Antibody variants against a glutaredoxin domain-containing protein

The antibody Fv described here covers a largely helical surface of a glutaredoxin domain-containing protein from unclassified Candidatus Bathyarchaeota, along with the adjoining loops. All structures and outcomes come from computation rather than experiment.

Target sequence: MFILTLYEVGLALKAIVYTTPTCPNCKVLERFLNELGVEYEEKNMLDLDVQTELIMMDVFTTSAPILRVGDKFLTIKELFNGGKLNVRLIKDVLGVEGSG

Starting antibody: VH: QVQLVESGGGVVRPGRSLRLSCAASGFDFSRKPMNWVRQAPGKGLEWVAYIQHNGSKKYYRDSVKGRFTISRDDSKNTLYLQMNSLRTEDTAVYYCARPIELYDEEYDLYYFEMVWGLGTTVTVSS VL: DIVMTQSPLSLSVTPGEPASISCRSSQSLLISGEYNYLDWYLQKPGHSPQLLIYLASHRASGVPDRFSGSGSGTEYTLKISRVEAEDVGVYYCMQDLDHLLTFGQGTKLEIK

The two are predicted to dock like this:
């Protein structure tokens, strides 16, 4: 699992992926984001400061992954539909068009 | 249409250096991650290196770490592989490659297919 | 790194007969959404690799139905129900679980 510096100067919104060390669904999401060229910061949900951050933002789920874009949070229920990645919703929230 | 054209291969002695280039067109190169993949004569495909669209993440197979450097120049739509301290086992056809996203309507599935360049041959021999 | 192991590495088949190629991964490629992140590619002589099967079992567009993929977890199989002359080439399994691509050694298929 790699730490990526994802901040771009001048963007109003940033993407954050909250993960755990052994998280199969996190791999699926991160692979998708990487292959589309999406910048994101990875935060480990086992870290106490990350848990505090989530609680302070009224995010109480304990299940990874969580995708944050600005003030919007997508949990596993939104990120996955019938076991497959919800590509259309994720692209919509990120404002990203798929490349051919 | 996506096009990838490699260049810069040649015949060199062990210990020498080469710089490979991959000219990209038909897509927004600045927004896409890129790969180098090689194929030694009579051998299988072997991933070599990866670079994220902004260059913030670079990954290498263990056997080339410290010797090879992947880089990109988005103003020229060009991917590079700087290969230093070349060894005979680096002899291969080198391809640049990237995934494209495809959609299968029948199963409502998105998947990736690798698009490959034409390849450039590197021969390292005494 | 995920290690992909193919067998056999070479296969000689009489036209019209079936062929089977196995692929094993050092880690499970099954993700809790029921999807196995394993692709099969064919590299015909003089050509770049072309996708045959994605997500272990789905045929890519334009791939004849004599090709089928199966398996789950760490063990996968590509089958050709009736080998034709145009099927000659090297077959690779490739894990697609993370973006750091890993290929099997390849299986060279020849016609007897």

Residues are numbered sequentially along each chain, not by an antibody scheme. Each step makes one edit to the parent, meaning the best design so far, and is compared with it.

What does heavy-chain Y110->F do in CDR-H3? Predicted affinity stays about the same, and the parent is kept. Tyrosine rests against target V87, while phenylalanine reaches both V87 and R88. Contacts also appear elsewhere, including a salt bridge from heavy-chain D108 to target R88, but bring no net benefit. The hydroxyl seems dispensable.

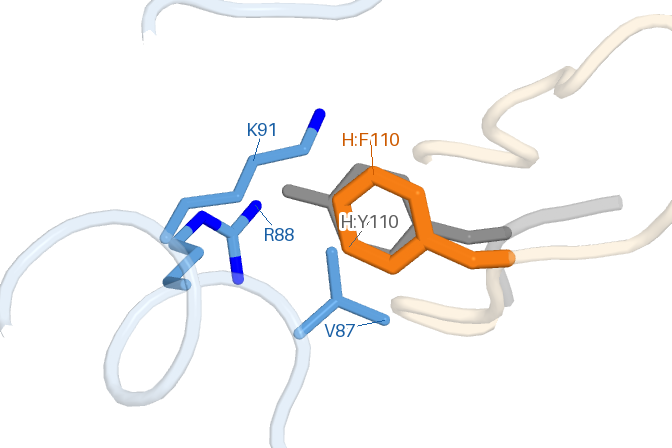
Heavy-chain Y110->F beside target V87, R88 and K91, with the old side chain gray, the new one orange and target residues blue. These views use one predicted model apiece and draw its polar contacts as dashes; the text counts only contacts that most of the models share.

How does heavy-chain S56->A fare in CDR-H2? It performs much like the parent in silico and is not carried forward. Serine only grazes target E39, and alanine makes no lasting contact, so there is probably little to lose. Nearby, heavy-chain H53 trades its packing against E39 for a hydrogen bond.

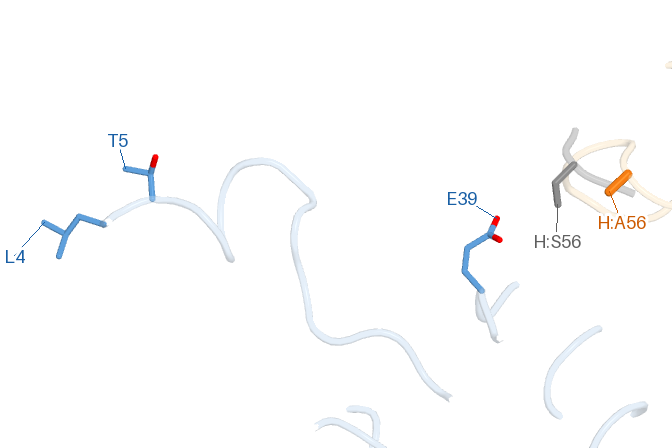
Heavy-chain S56->A with target L4, T5 and E39.

What follows from light-chain L97->Y in CDR-L3? Predicted affinity decreases, so leucine stays. It lies just within reach of target K27 and R31, whereas the tyrosine variant cannot be placed reliably on the target. Such faint contacts do not explain the loss.

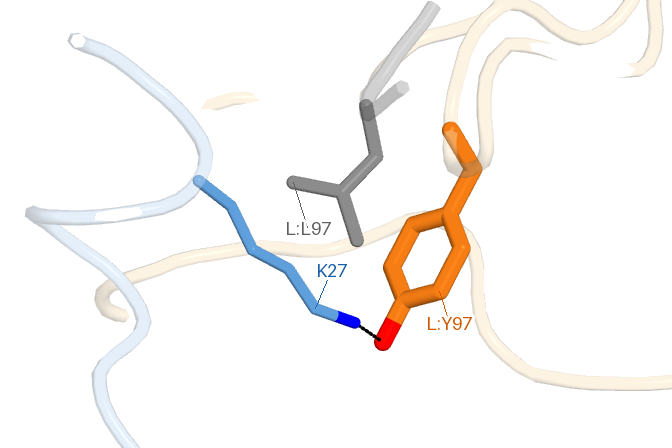
Light-chain L97->Y with target K27.

What about heavy-chain K32->T in CDR-H1? The variant underperforms in silico and is set aside. Lysine brushes target E35 and L36, and with threonine the binding arrangement is uncertain. A long, positive side chain may suit the neighborhood of acidic E35 better than a short, branched one.

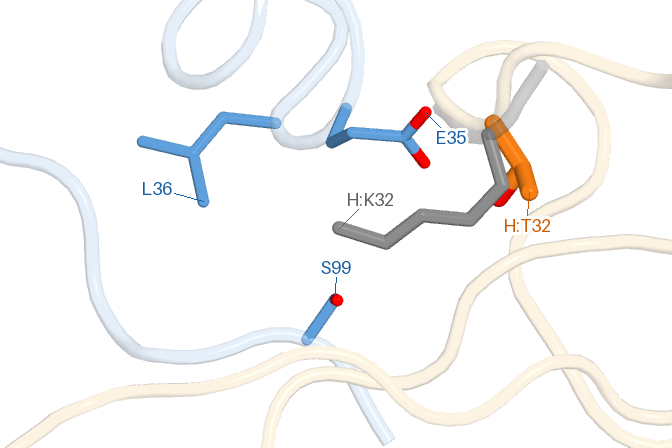
Heavy-chain K32->T near target E35, L36 and S99.

How does light-chain H99->T in CDR-L3 compare? Predicted affinity increases, and this variant becomes the parent. Histidine makes only glancing contact with target R31 and E35, while threonine forms a hydrogen bond to target N34. The small hydroxyl-bearing side chain probably meets that helix amide more readily than the ring does. Light-chain S32 also gains packing against target G83.

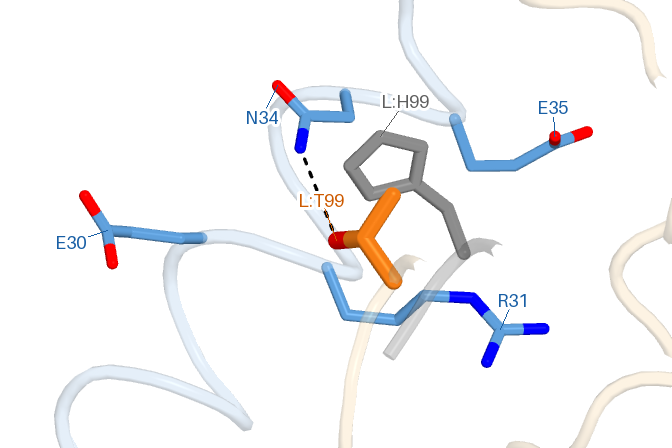
Light-chain H99->T with target E30, R31, N34 and E35.

What happens with heavy-chain Y103->P in CDR-H3? Predicted affinity decreases sharply, and the edit is dropped. Tyrosine hydrogen-bonds to target R88, and no dependable complex emerges with proline. Proline cannot supply that side-chain bond, and its constrained backbone may also reshape the loop.

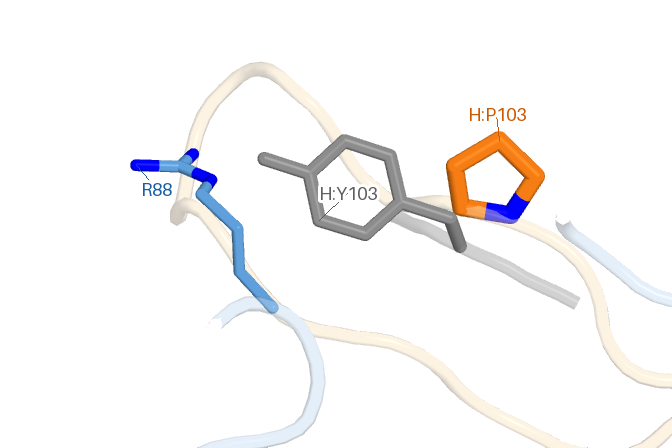
Heavy-chain Y103->P beside target R88.

What is the effect of heavy-chain H53->F in CDR-H2? The variant roughly ties with the parent in silico, so histidine remains. Histidine lies against target G37 and E39 and hydrogen-bonds to the G37 backbone. Phenylalanine gives up that bond but extends the packing to target V38, while heavy-chain K32 gains a hydrogen bond to the backbone of target G100. The gains and the loss may cancel.

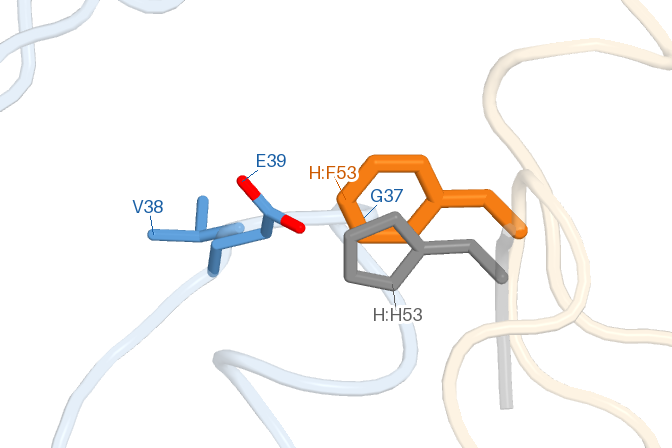
Heavy-chain H53->F with target G37, V38 and E39.

And heavy-chain Q52->L, next door in CDR-H2? Predicted affinity is essentially unchanged, and the parent stands. Glutamine hydrogen-bonds to target N34, whereas leucine leans against the same residue. Nonpolar contact from a similarly sized side chain appears to make up for the bond.

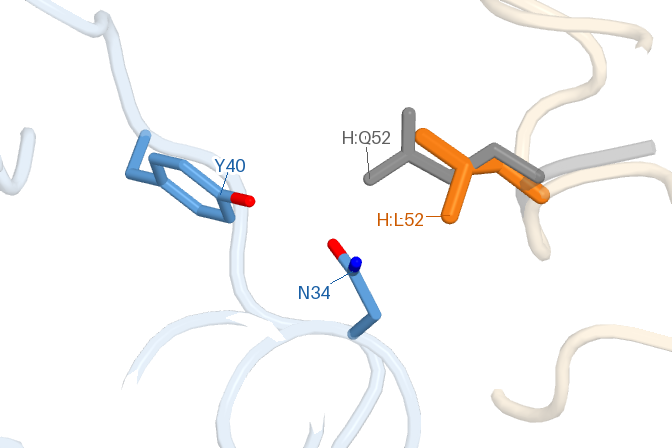
Heavy-chain Q52->L near target N34 and Y40.

Where does heavy-chain R31->W in CDR-H1 lead? It underperforms in silico by a wide margin and is discarded. Arginine skims target E35, L36, G37 and V96, and the tryptophan variant has no well-defined position on the target. Lost charge or added bulk could matter, but these light contacts do not account for so large a drop.

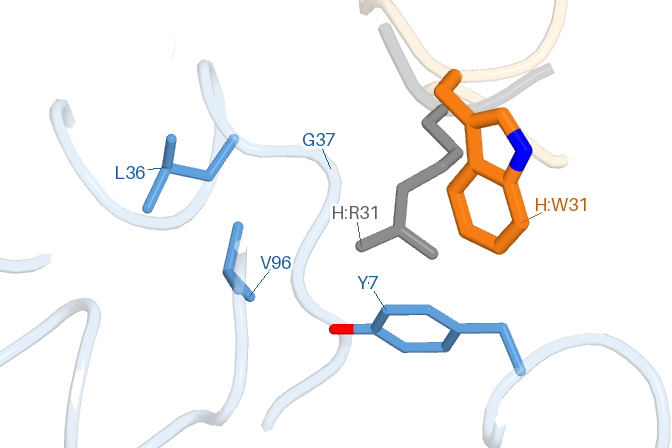
Heavy-chain R31->W with target Y7, L36, G37 and V96.

What comes of light-chain Y37->M in CDR-L1? Predicted affinity decreases steeply, so tyrosine is retained. Its ring sits against target V28, while the modelled complex with methionine is too uncertain to interpret. A flat, rigid ring may cover this hydrophobic spot on the helix in a way that a flexible chain cannot.

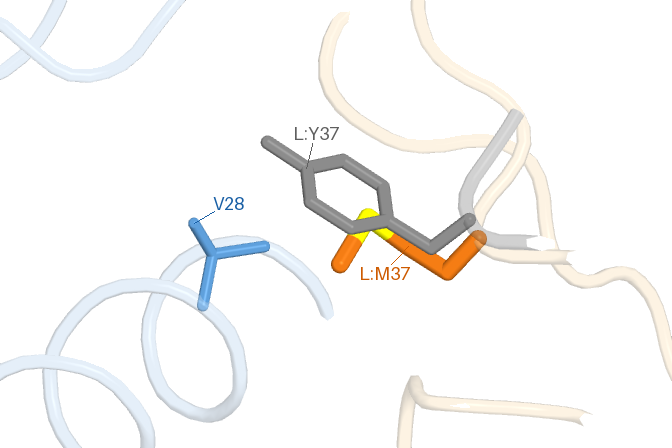
Light-chain Y37->M beside target V28, with the variant laid onto the parent's pose.

How does heavy-chain Y110->G in CDR-H3 turn out? The variant greatly underperforms the parent in silico and is not kept. Glycine removes the side chain that covers target V87, and no trustworthy placement results. Since phenylalanine is tolerated here, the ring's bulk is probably what counts, though glycine may also loosen the loop.

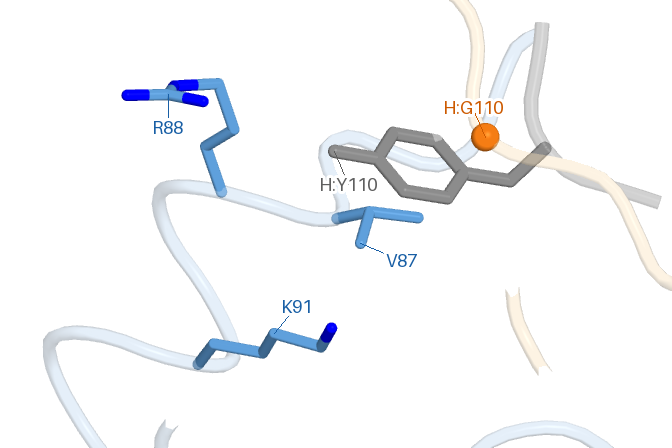
Heavy-chain Y110->G with target V87, R88 and K91.

What does heavy-chain K32->R change in CDR-H1? Predicted affinity holds about level, and lysine stays. In the current parent it makes marginal contact with target E35 and S99, whereas arginine hydrogen-bonds to the backbone of target L36. Taken with the threonine step, this suggests that either long, positive side chain will serve.

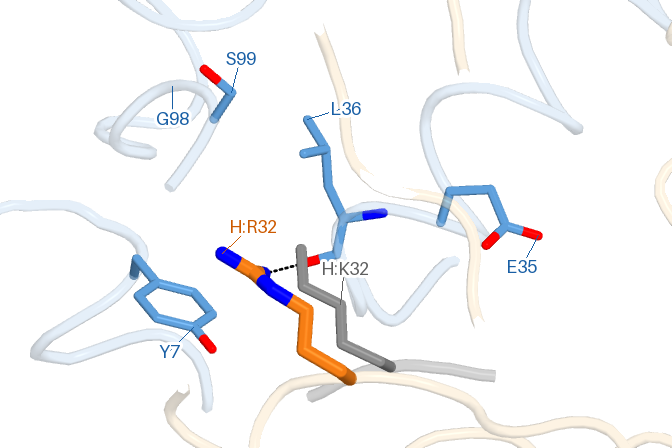
Heavy-chain K32->R near target Y7, E35, L36, G98 and S99.

How does the design respond to heavy-chain F112->Y in CDR-H3? It comes out about even in silico, and the edit is left behind. Phenylalanine nestles against target R31, F32 and E35. Tyrosine keeps R31 and E35 but loses F32, and its hydroxyl gains no hydrogen bond to the target. Either ring seems adequate.

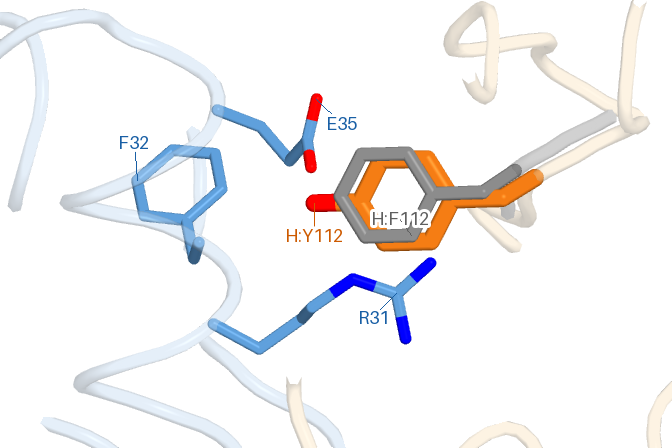
Heavy-chain F112->Y with target R31, F32 and E35.

What results from light-chain S32->M in CDR-L1? The variant outperforms the parent in silico and replaces it. Serine hydrogen-bonds to target N25 and touches G83. Methionine loses the bond but packs against both residues and also reaches target I76 and F80. Covering that hydrophobic patch with a long, nonpolar side chain probably outweighs the lost bond.

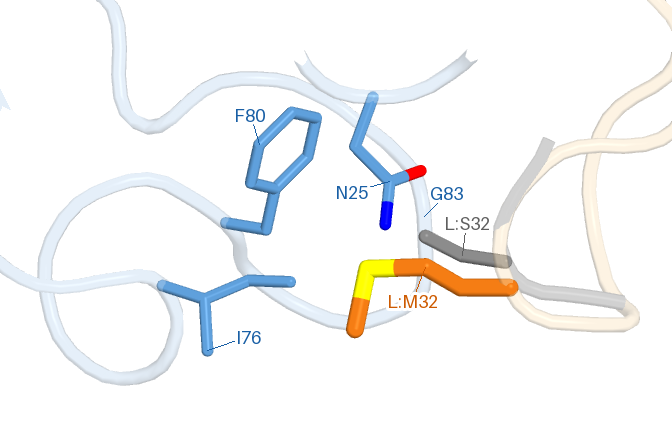
Light-chain S32->M with target N25, I76, F80 and G83.

What happens with heavy-chain P99->R in CDR-H3? Predicted affinity increases, and the edit is carried forward. Proline simply rests on target E35, while arginine forms a salt bridge with it and lies along both E35 and target R31. Elsewhere, light-chain Y37 gains contact with target R31, and heavy-chain R98 loses its hydrogen bond to the backbone of target G100. Pairing the glutamate's charge is the likely benefit.

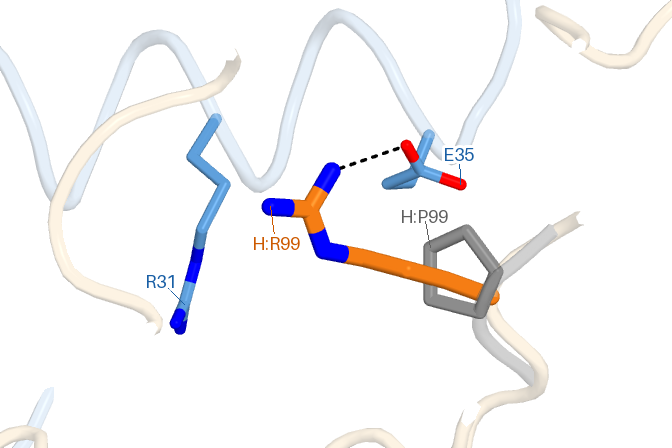
Heavy-chain P99->R beside target R31 and E35.

Which design is best overall? It combines light-chain H99->T, light-chain S32->M and heavy-chain P99->R. It far outperforms the start in silico, and its interface is predicted with confidence.

Its sequence: VH: QVQLVESGGGVVRPGRSLRLSCAASGFDFSRKPMNWVRQAPGKGLEWVAYIQHNGSKKYYRDSVKGRFTISRDDSKNTLYLQMNSLRTEDTAVYYCARRIELYDEEYDLYYFEMVWGLGTTVTVSS VL: DIVMTQSPLSLSVTPGEPASISCRSSQSLLIMGEYNYLDWYLQKPGHSPQLLIYLASHRASGVPDRFSGSGSGTEYTLKISRVEAEDVGVYYCMQDLDTLLTFGQGTKLEIK

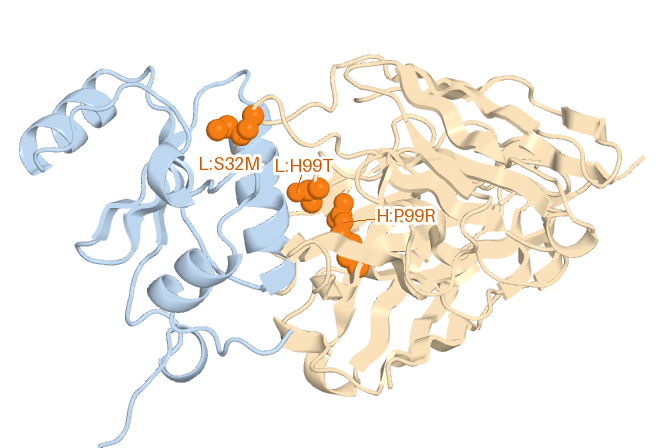
The whole final complex, with the target pale blue, the antibody pale orange and the side chains that differ from the start as orange spheres.

What does this target want from a binder? Along the target helix bearing R31, N34 and E35, the predictions favor complementary polar partners: arginine at heavy-chain 99 for E35 and a small hydrogen-bonding threonine at light-chain 99 for N34. For the hydrophobic spots, they favor a long nonpolar side chain at light-chain 32 against target I76 and F80, tyrosine at light-chain 37 against target V28, and an aromatic ring at heavy-chain 110 against target V87. The modelled interface also has salt bridges from light-chain D96 and D98 to target R31 and K27, and from heavy-chain E101 and D108 to target K91 and K84, though no step tests them.

The predictions tolerate the similarly sized replacements tried at heavy-chain 52, 53, 56 and 112, and either lysine or arginine at heavy-chain 32. They weigh against threonine at heavy-chain 32 and tyrosine at light-chain 97. They weigh most heavily against tryptophan in place of heavy-chain R31, and against replacing the rings of heavy-chain Y103, heavy-chain Y110 and light-chain Y37 with proline, glycine and methionine, respectively.